User: Which surface does this nanobody cover on hydroxyacid-oxoacid transhydrogenase from Enterobacterales?

Target: MSGSGAVAKLNEKKEREAVTLVALYVAWKERFAVPVAAELVAREQPEHLREYFWVRLEHYRLVSAQFPDKNAPEYARKEDEIKK

Starting nanobody: QVQLQESGGGLVQPGGSLRLSCAASGFTFSKNIMYWVRQAPEKGLEWVSTISDDGTTKYYKESVKGRFTVSRDNAKNTLYLQMNSLKPEDAAQYYCATVDYDSSGELEAYRGQGTQVTVSS

Advisor: It covers a mostly helical, hydrophobic face that includes target Leu21, Leu24, Tyr25, Trp28, Phe32 and Phe67, along with charged Lys13, Glu17 and Glu44. All structures and outcomes here are computed predictions, untested by experiment. Numbering runs sequentially along each chain, without an antibody scheme.

User: What do Tyr59Ile and Gly105Asn do in the binder?

Advisor: Tyr59, in CDR2, lies against target Trp28, Phe32, Phe67 and Tyr75, while Gly105, in CDR3, has no steady contact. The pair is predicted to impair binding. No reliable pose emerges, and neither substitution can be blamed alone.

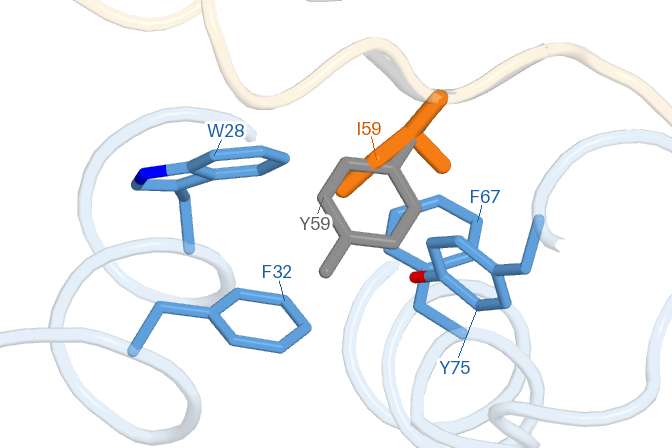
Tyr59Ile overlaid on the earlier pose, with the old side chain gray, the new one orange, and target Trp28, Phe32, Phe67 and Tyr75 blue. Throughout, dashed lines are the polar contacts of just the one model drawn; the discussion ignores those that don't recur across predictions.

User: What about Tyr35Ser, Thr50Val, Thr56Tyr and Tyr59Arg?

Advisor: Tyr35, in CDR1, touches target Leu24, Thr50 meets target Trp28, Tyr59 covers the aromatic cluster, and Thr56 has no regular partner. This variant is far less likely to bind, by the model. Its placement is uncertain, but losing two contacting rings may be costly.

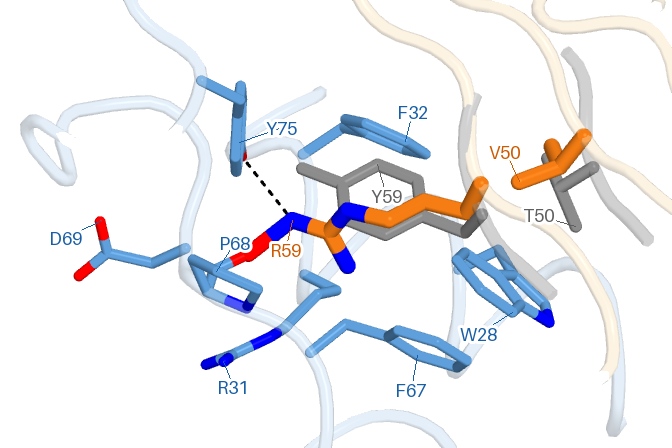
Tyr59Arg and Thr50Val with target Trp28, Arg31, Phe32 and Phe67.

User: And Tyr35Leu, Ala97Lys, Val99Gln and Leu107Tyr?

Advisor: Tyr35 meets target Leu24, while the three CDR3 residues together cover target Leu21, Val22, Tyr25 and Val41. By the score, the variant is far inferior. It has no dependable pose, though lysine and glutamine plausibly suit this greasy patch poorly.

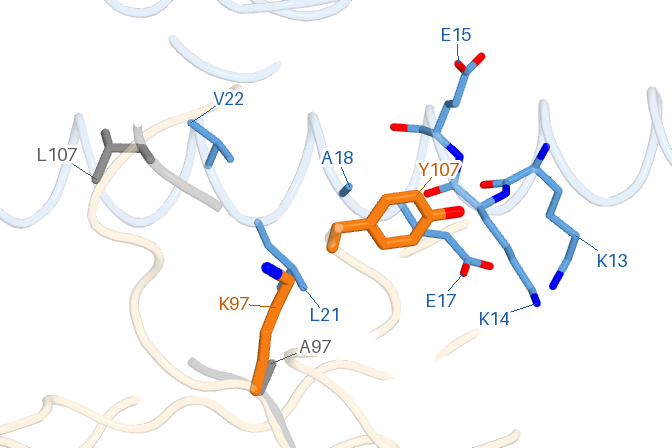
Leu107Tyr and Ala97Lys overlaid on the earlier pose, with target Glu17, Ala18, Leu21 and Val22.

User: How does Leu107Tyr fare with Ala109Phe?

Advisor: Leu107 rests on target Val22, Tyr25 and Val41, and Ala109 on target Ala18 and Leu21. The model makes this variant less likely to bind. The new contacts are unresolved; two added rings might crowd the helix.

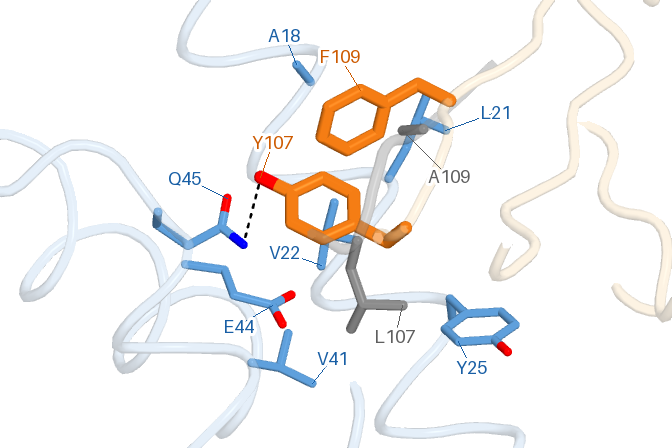
Leu107Tyr and Ala109Phe with target Ala18, Leu21, Tyr25 and Val41.

User: What happens with Tyr35Leu and Val99Phe?

Advisor: Tyr35 contacts target Leu24, and Val99 sits against target Leu21 and Tyr25. These substitutions are predicted to impair binding. Phenylalanine may be too bulky for valine's place, although no trustworthy structure shows this.

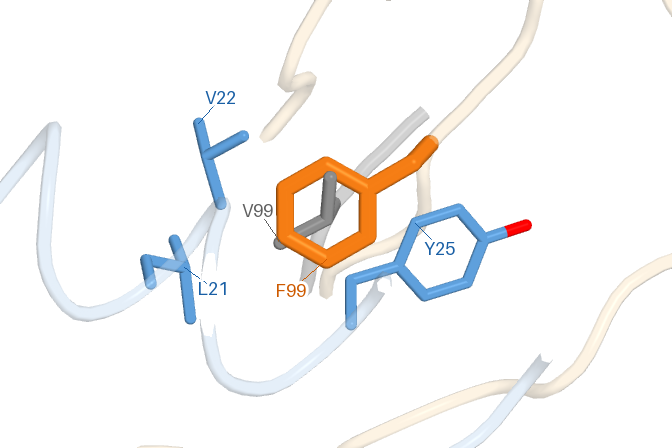
Val99Phe with target Leu21, Val22 and Tyr25.

User: And Val99Leu with Glu106His?

Advisor: Val99 touches target Leu21 and Tyr25, and Glu106 lies against target Glu44. The result is inferior by the score, with no settled pose. Removing an acid beside another acid looks helpful, so leucine's shape may be the problem, but the effects are not separated.

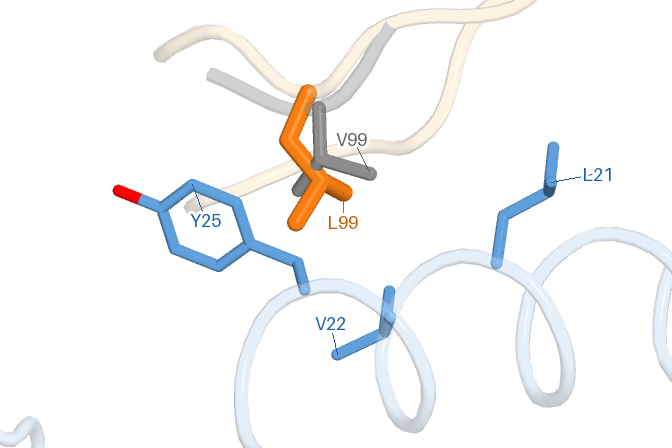
Val99Leu overlaid on the earlier pose, with target Leu21, Val22 and Tyr25.

User: What about Val99Glu and Gly105Glu?

Advisor: Val99 covers target Leu21 and Tyr25, whereas Gly105 has no lasting contact. The pair is predicted to impair binding severely. The geometry is unclear, but burying a carboxylate against hydrophobic side chains is a plausible cost.

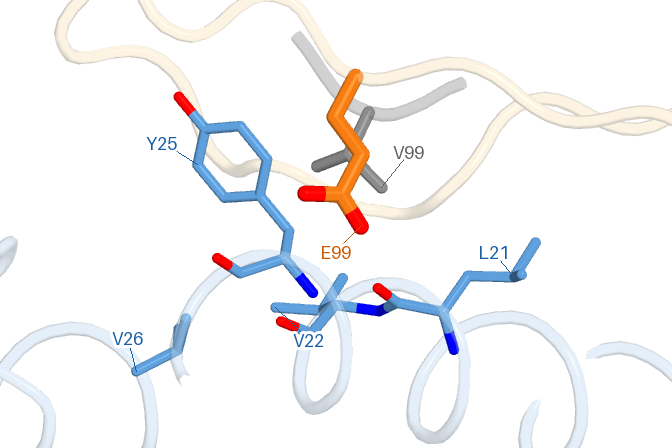
Val99Glu overlaid on the earlier pose, with target Leu21, Val22, Tyr25 and Val26.

User: How do Ser52Leu and Thr56Ile compare?

Advisor: Neither original CDR2 residue touches the target steadily. This variant is more likely to bind, by the model, and becomes the running best, so both substitutions carry forward. The new side chains also lack steady partners, leaving the gain unexplained by their contacts.

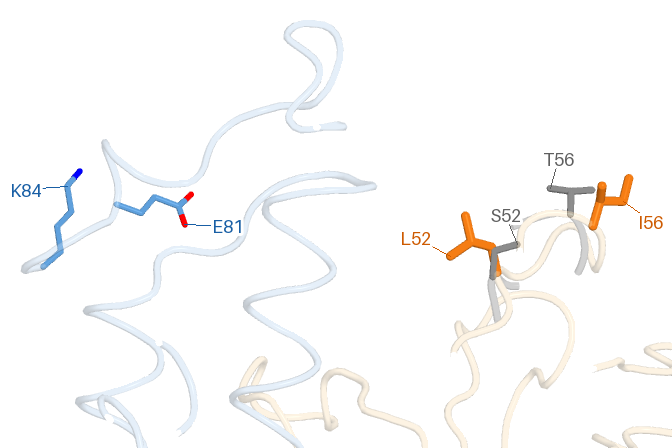
Thr56Ile and Ser52Leu with target Glu81 and Lys84.

User: On that background, what do Tyr35Asn and Val99Leu do?

Advisor: Tyr35 meets target Leu24, and Val99 now reaches target Leu21, Val22 and Tyr25. The variant is far inferior to the running best by the score. It cannot be placed reliably; small, polar asparagine may cover that leucine poorly, compounding any misfit at binder position 99.

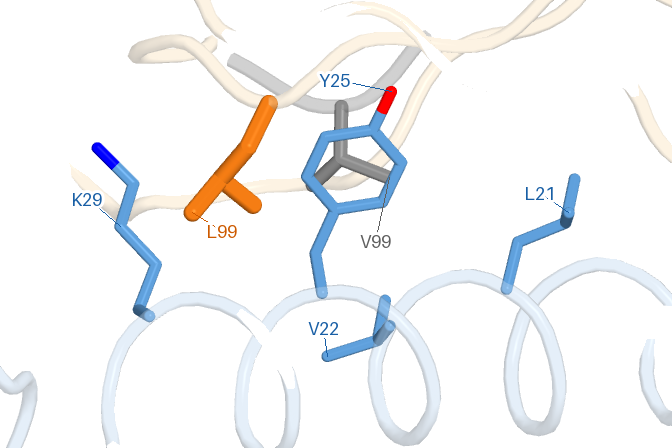
Val99Leu with target Leu21, Val22, Tyr25 and Lys29.

User: And Tyr35Leu, Tyr59Arg, Tyr101Val and Ala109Asp?

Advisor: Tyr35 touches target Leu24, Tyr59 the aromatic cluster, and Ala109 target Ala18 and Leu21. Tyr101 only grazes target Tyr25 and Val36. By the model, binding is much less likely. No clear pose results, but two new charges on hydrophobic surfaces could be responsible.

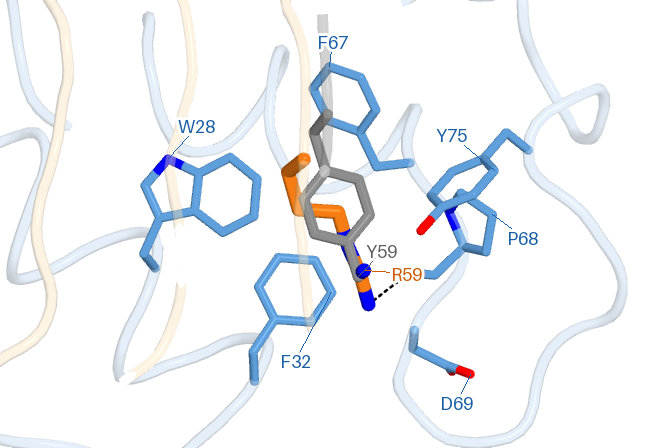
Tyr59Arg with target Trp28, Phe32, Phe67 and Tyr75.

User: What comes of Ala97Met and Ala109Val?

Advisor: Both alanines touch target Leu21, and Ala109 also meets target Ala18. The pair is predicted to impair binding. Both replacements keep target Leu21, but the pose shifts and the Ala18 contact goes. Binder Val99, Glu106 and Leu107 lose target Leu21, Glu44 and Val22, respectively, suggesting that extra bulk displaces CDR3.

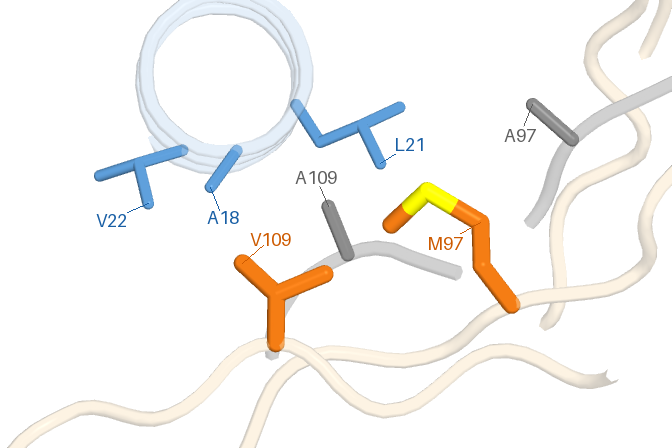
Ala109Val and Ala97Met with target Ala18, Leu21 and Val22.

User: What about Thr50Phe and Ala97Ile?

Advisor: Thr50 lies against target Trp28 and hydrogen-bonds to it, while Ala97 touches target Leu21. This variant is far inferior by the score. Its arrangement is uncertain, but phenylalanine cannot keep that hydrogen bond, and either replacement might cause crowding.

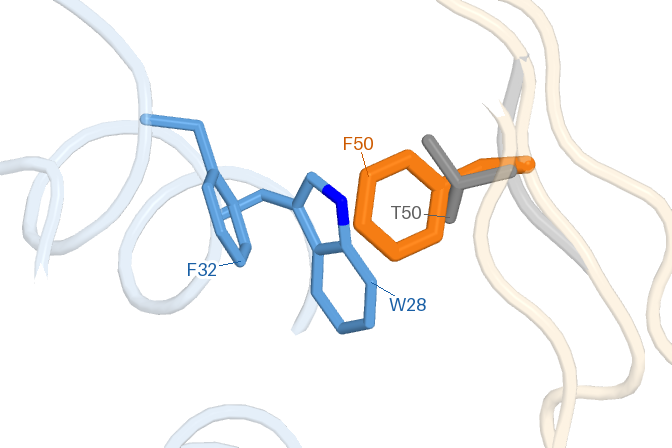
Thr50Phe overlaid on the earlier pose, with target Trp28 and Phe32.

User: And Thr50Arg, Tyr59Leu, Gly105Asn and Ala109Ile?

Advisor: Thr50 and Tyr59 engage the cluster around target Trp28, Gly105 brushes target Glu44, and Ala109 meets target Ala18 and Leu21. Together, the substitutions are predicted to impair binding greatly. Without a credible pose, crowding by arginine or isoleucine remains a guess.

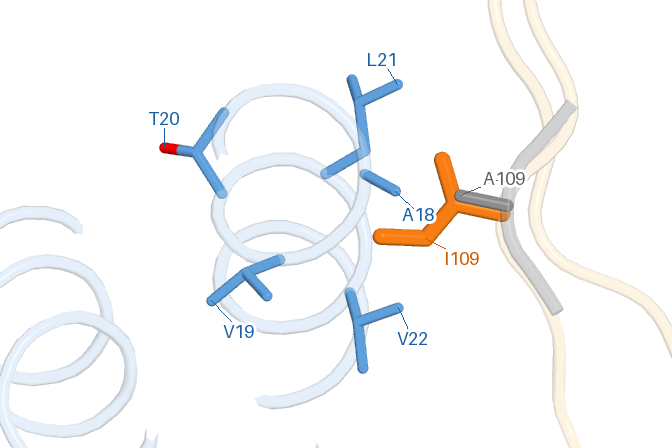
Ala109Ile overlaid on the earlier pose, with target Ala18, Leu21 and Val22.

User: How about Tyr35Trp, Val99Gly, Tyr101Phe and Glu106Thr?

Advisor: Tyr35 contacts target Leu24, Val99 target Leu21, Val22 and Tyr25, and Glu106 target Glu44; Tyr101 skims the surface. The variant is less likely to bind, by the model. Trp35 adds target Tyr25 and Trp28, but Gly99 hardly reaches the helix, and binder Gln39, Leu107 and Ala109 lose target Lys13, Val22 and Ala18, respectively. Those losses may outweigh the larger ring's reach.

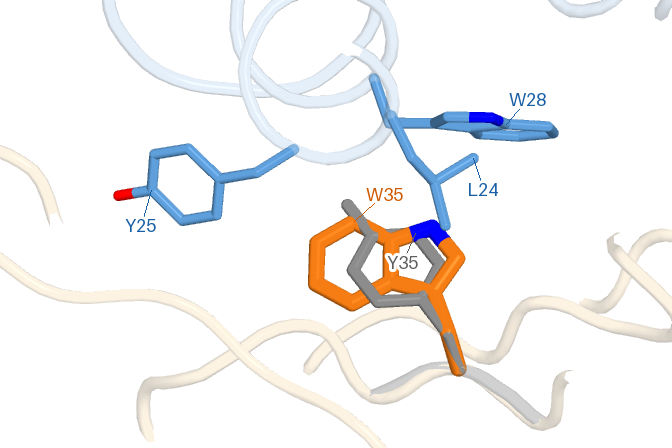
Tyr35Trp with target Leu24, Tyr25 and Trp28, the old binder overlaid on the new pose.

User: What do Leu107Phe and Ala109Val do?

Advisor: Leu107 covers target Val22, Tyr25 and Val41, and Ala109 target Ala18 and Leu21. The variant is comparable by the score, so the running best stays. Contacts with target Val22 and Ala18 drop from these positions, and binder Gln39 and Glu106 lose target Lys13 and Glu44. Binder Leu52 and Tyr101 now rest on target Lys70 and Tyr25, perhaps compensating.

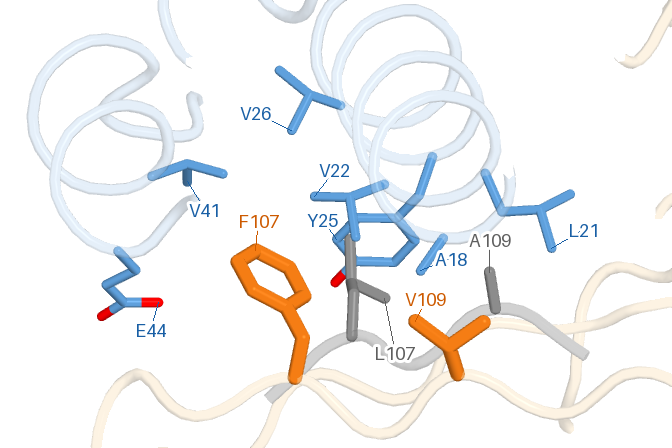
Leu107Phe and Ala109Val with target Ala18, Leu21, Tyr25 and Val41.

User: And Tyr35Ile with Tyr59Ile?

Advisor: Tyr35 meets target Leu24, and Tyr59 target Trp28, Phe32 and Phe67. The pair is predicted to improve binding and joins the running best. The isoleucines keep the same partners, which suggests that rings are dispensable here but does not explain the gain. Tyr59Ile also appears in an inferior variant with Gly105Asn, so context seems to matter.

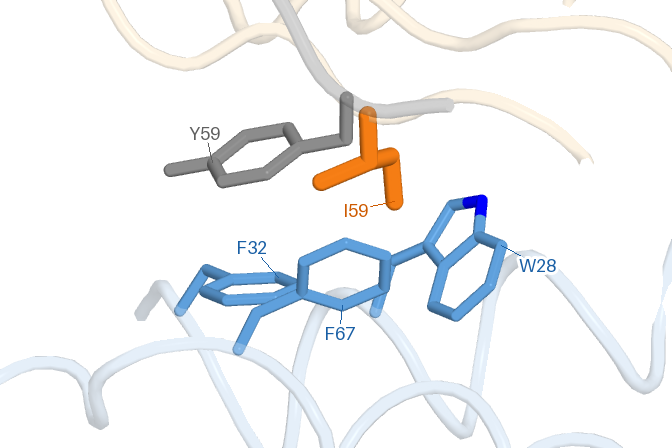
Tyr59Ile with target Trp28, Phe32 and Phe67.

User: What about Ile33Ser, Ile35Tyr, Asp54Glu and Ile59Trp?

Advisor: Ile33 touches target Tyr25, Trp28 and Lys29, Ile35 target Leu24, and Ile59 the aromatic cluster; Asp54 has no steady partner. Superior by the score, this variant becomes the running best. Trp59 keeps the cluster and adds packing and a hydrogen bond with target Tyr75. Tyr35 retains target Leu24, while Ser33 and Glu54 make no consistent contact.

The pose shifts: binder Leu45 gains target Thr20, Leu52 leaves target Phe32, and Gln39 and Thr50 lose hydrogen bonds to target Glu17 and Trp28. The broad tryptophan ring may drive the gain, but no variant isolates it.

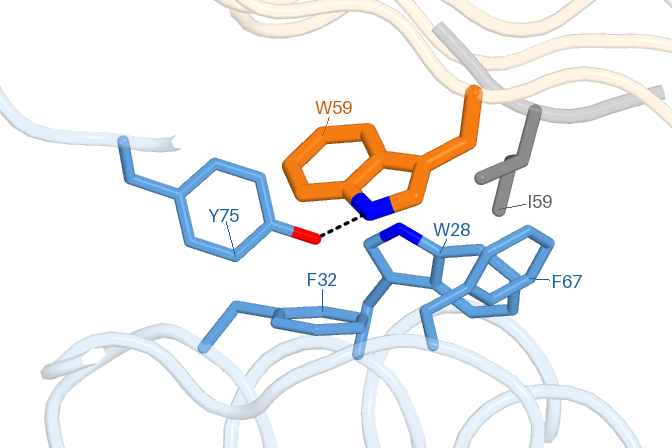
Ile59Trp with target Trp28, Phe32, Phe67 and Tyr75.

User: Which design is best overall?

Advisor: It is this one: QVQLQESGGGLVQPGGSLRLSCAASGFTFSKNSMYWVRQAPEKGLEWVSTILDEGITKWYKESVKGRFTVSRDNAKNTLYLQMNSLKPEDAAQYYCATVDYDSSGELEAYRGQGTQVTVSS

It carries Ile33Ser, Ser52Leu, Asp54Glu, Thr56Ile and Tyr59Trp, with Tyr35 restored. By the model, it is far more likely to bind than the starting nanobody, and its interface is confidently predicted.

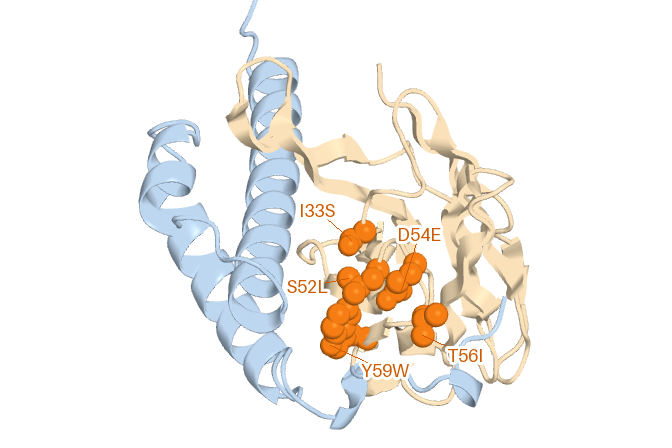
The final complex, with the target pale blue, the binder pale orange, and side chains that differ from the start as orange spheres.

User: What does this target want from a binder?

Advisor: The predictions favor closely fitted hydrophobic coverage. Binder position 59 suits tryptophan against target Trp28, Phe32, Phe67 and Tyr75, though tyrosine or isoleucine can serve, with small Thr50 alongside. Binder position 35 takes tyrosine or isoleucine against target Leu24. In CDR3, compact Ala97, Val99 and Ala109 cover target Leu21, and Leu107 spans target Val22, Tyr25 and Val41; Phe107 with Val109 is tolerated.

The framework also contributes, although no variant probes it. Binder Val37, Leu45 and Trp47 extend the packing, Gln39 hydrogen-bonds to target Lys13, and Arg111 forms a salt bridge with target Glu17.

The predictions disfavor charges on the hydrophobic face, small polar residues at binder position 35, replacing Val99, and much added bulk at binder positions 50, 97 or 109. Every variant combines substitutions, so each of these preferences is an inference.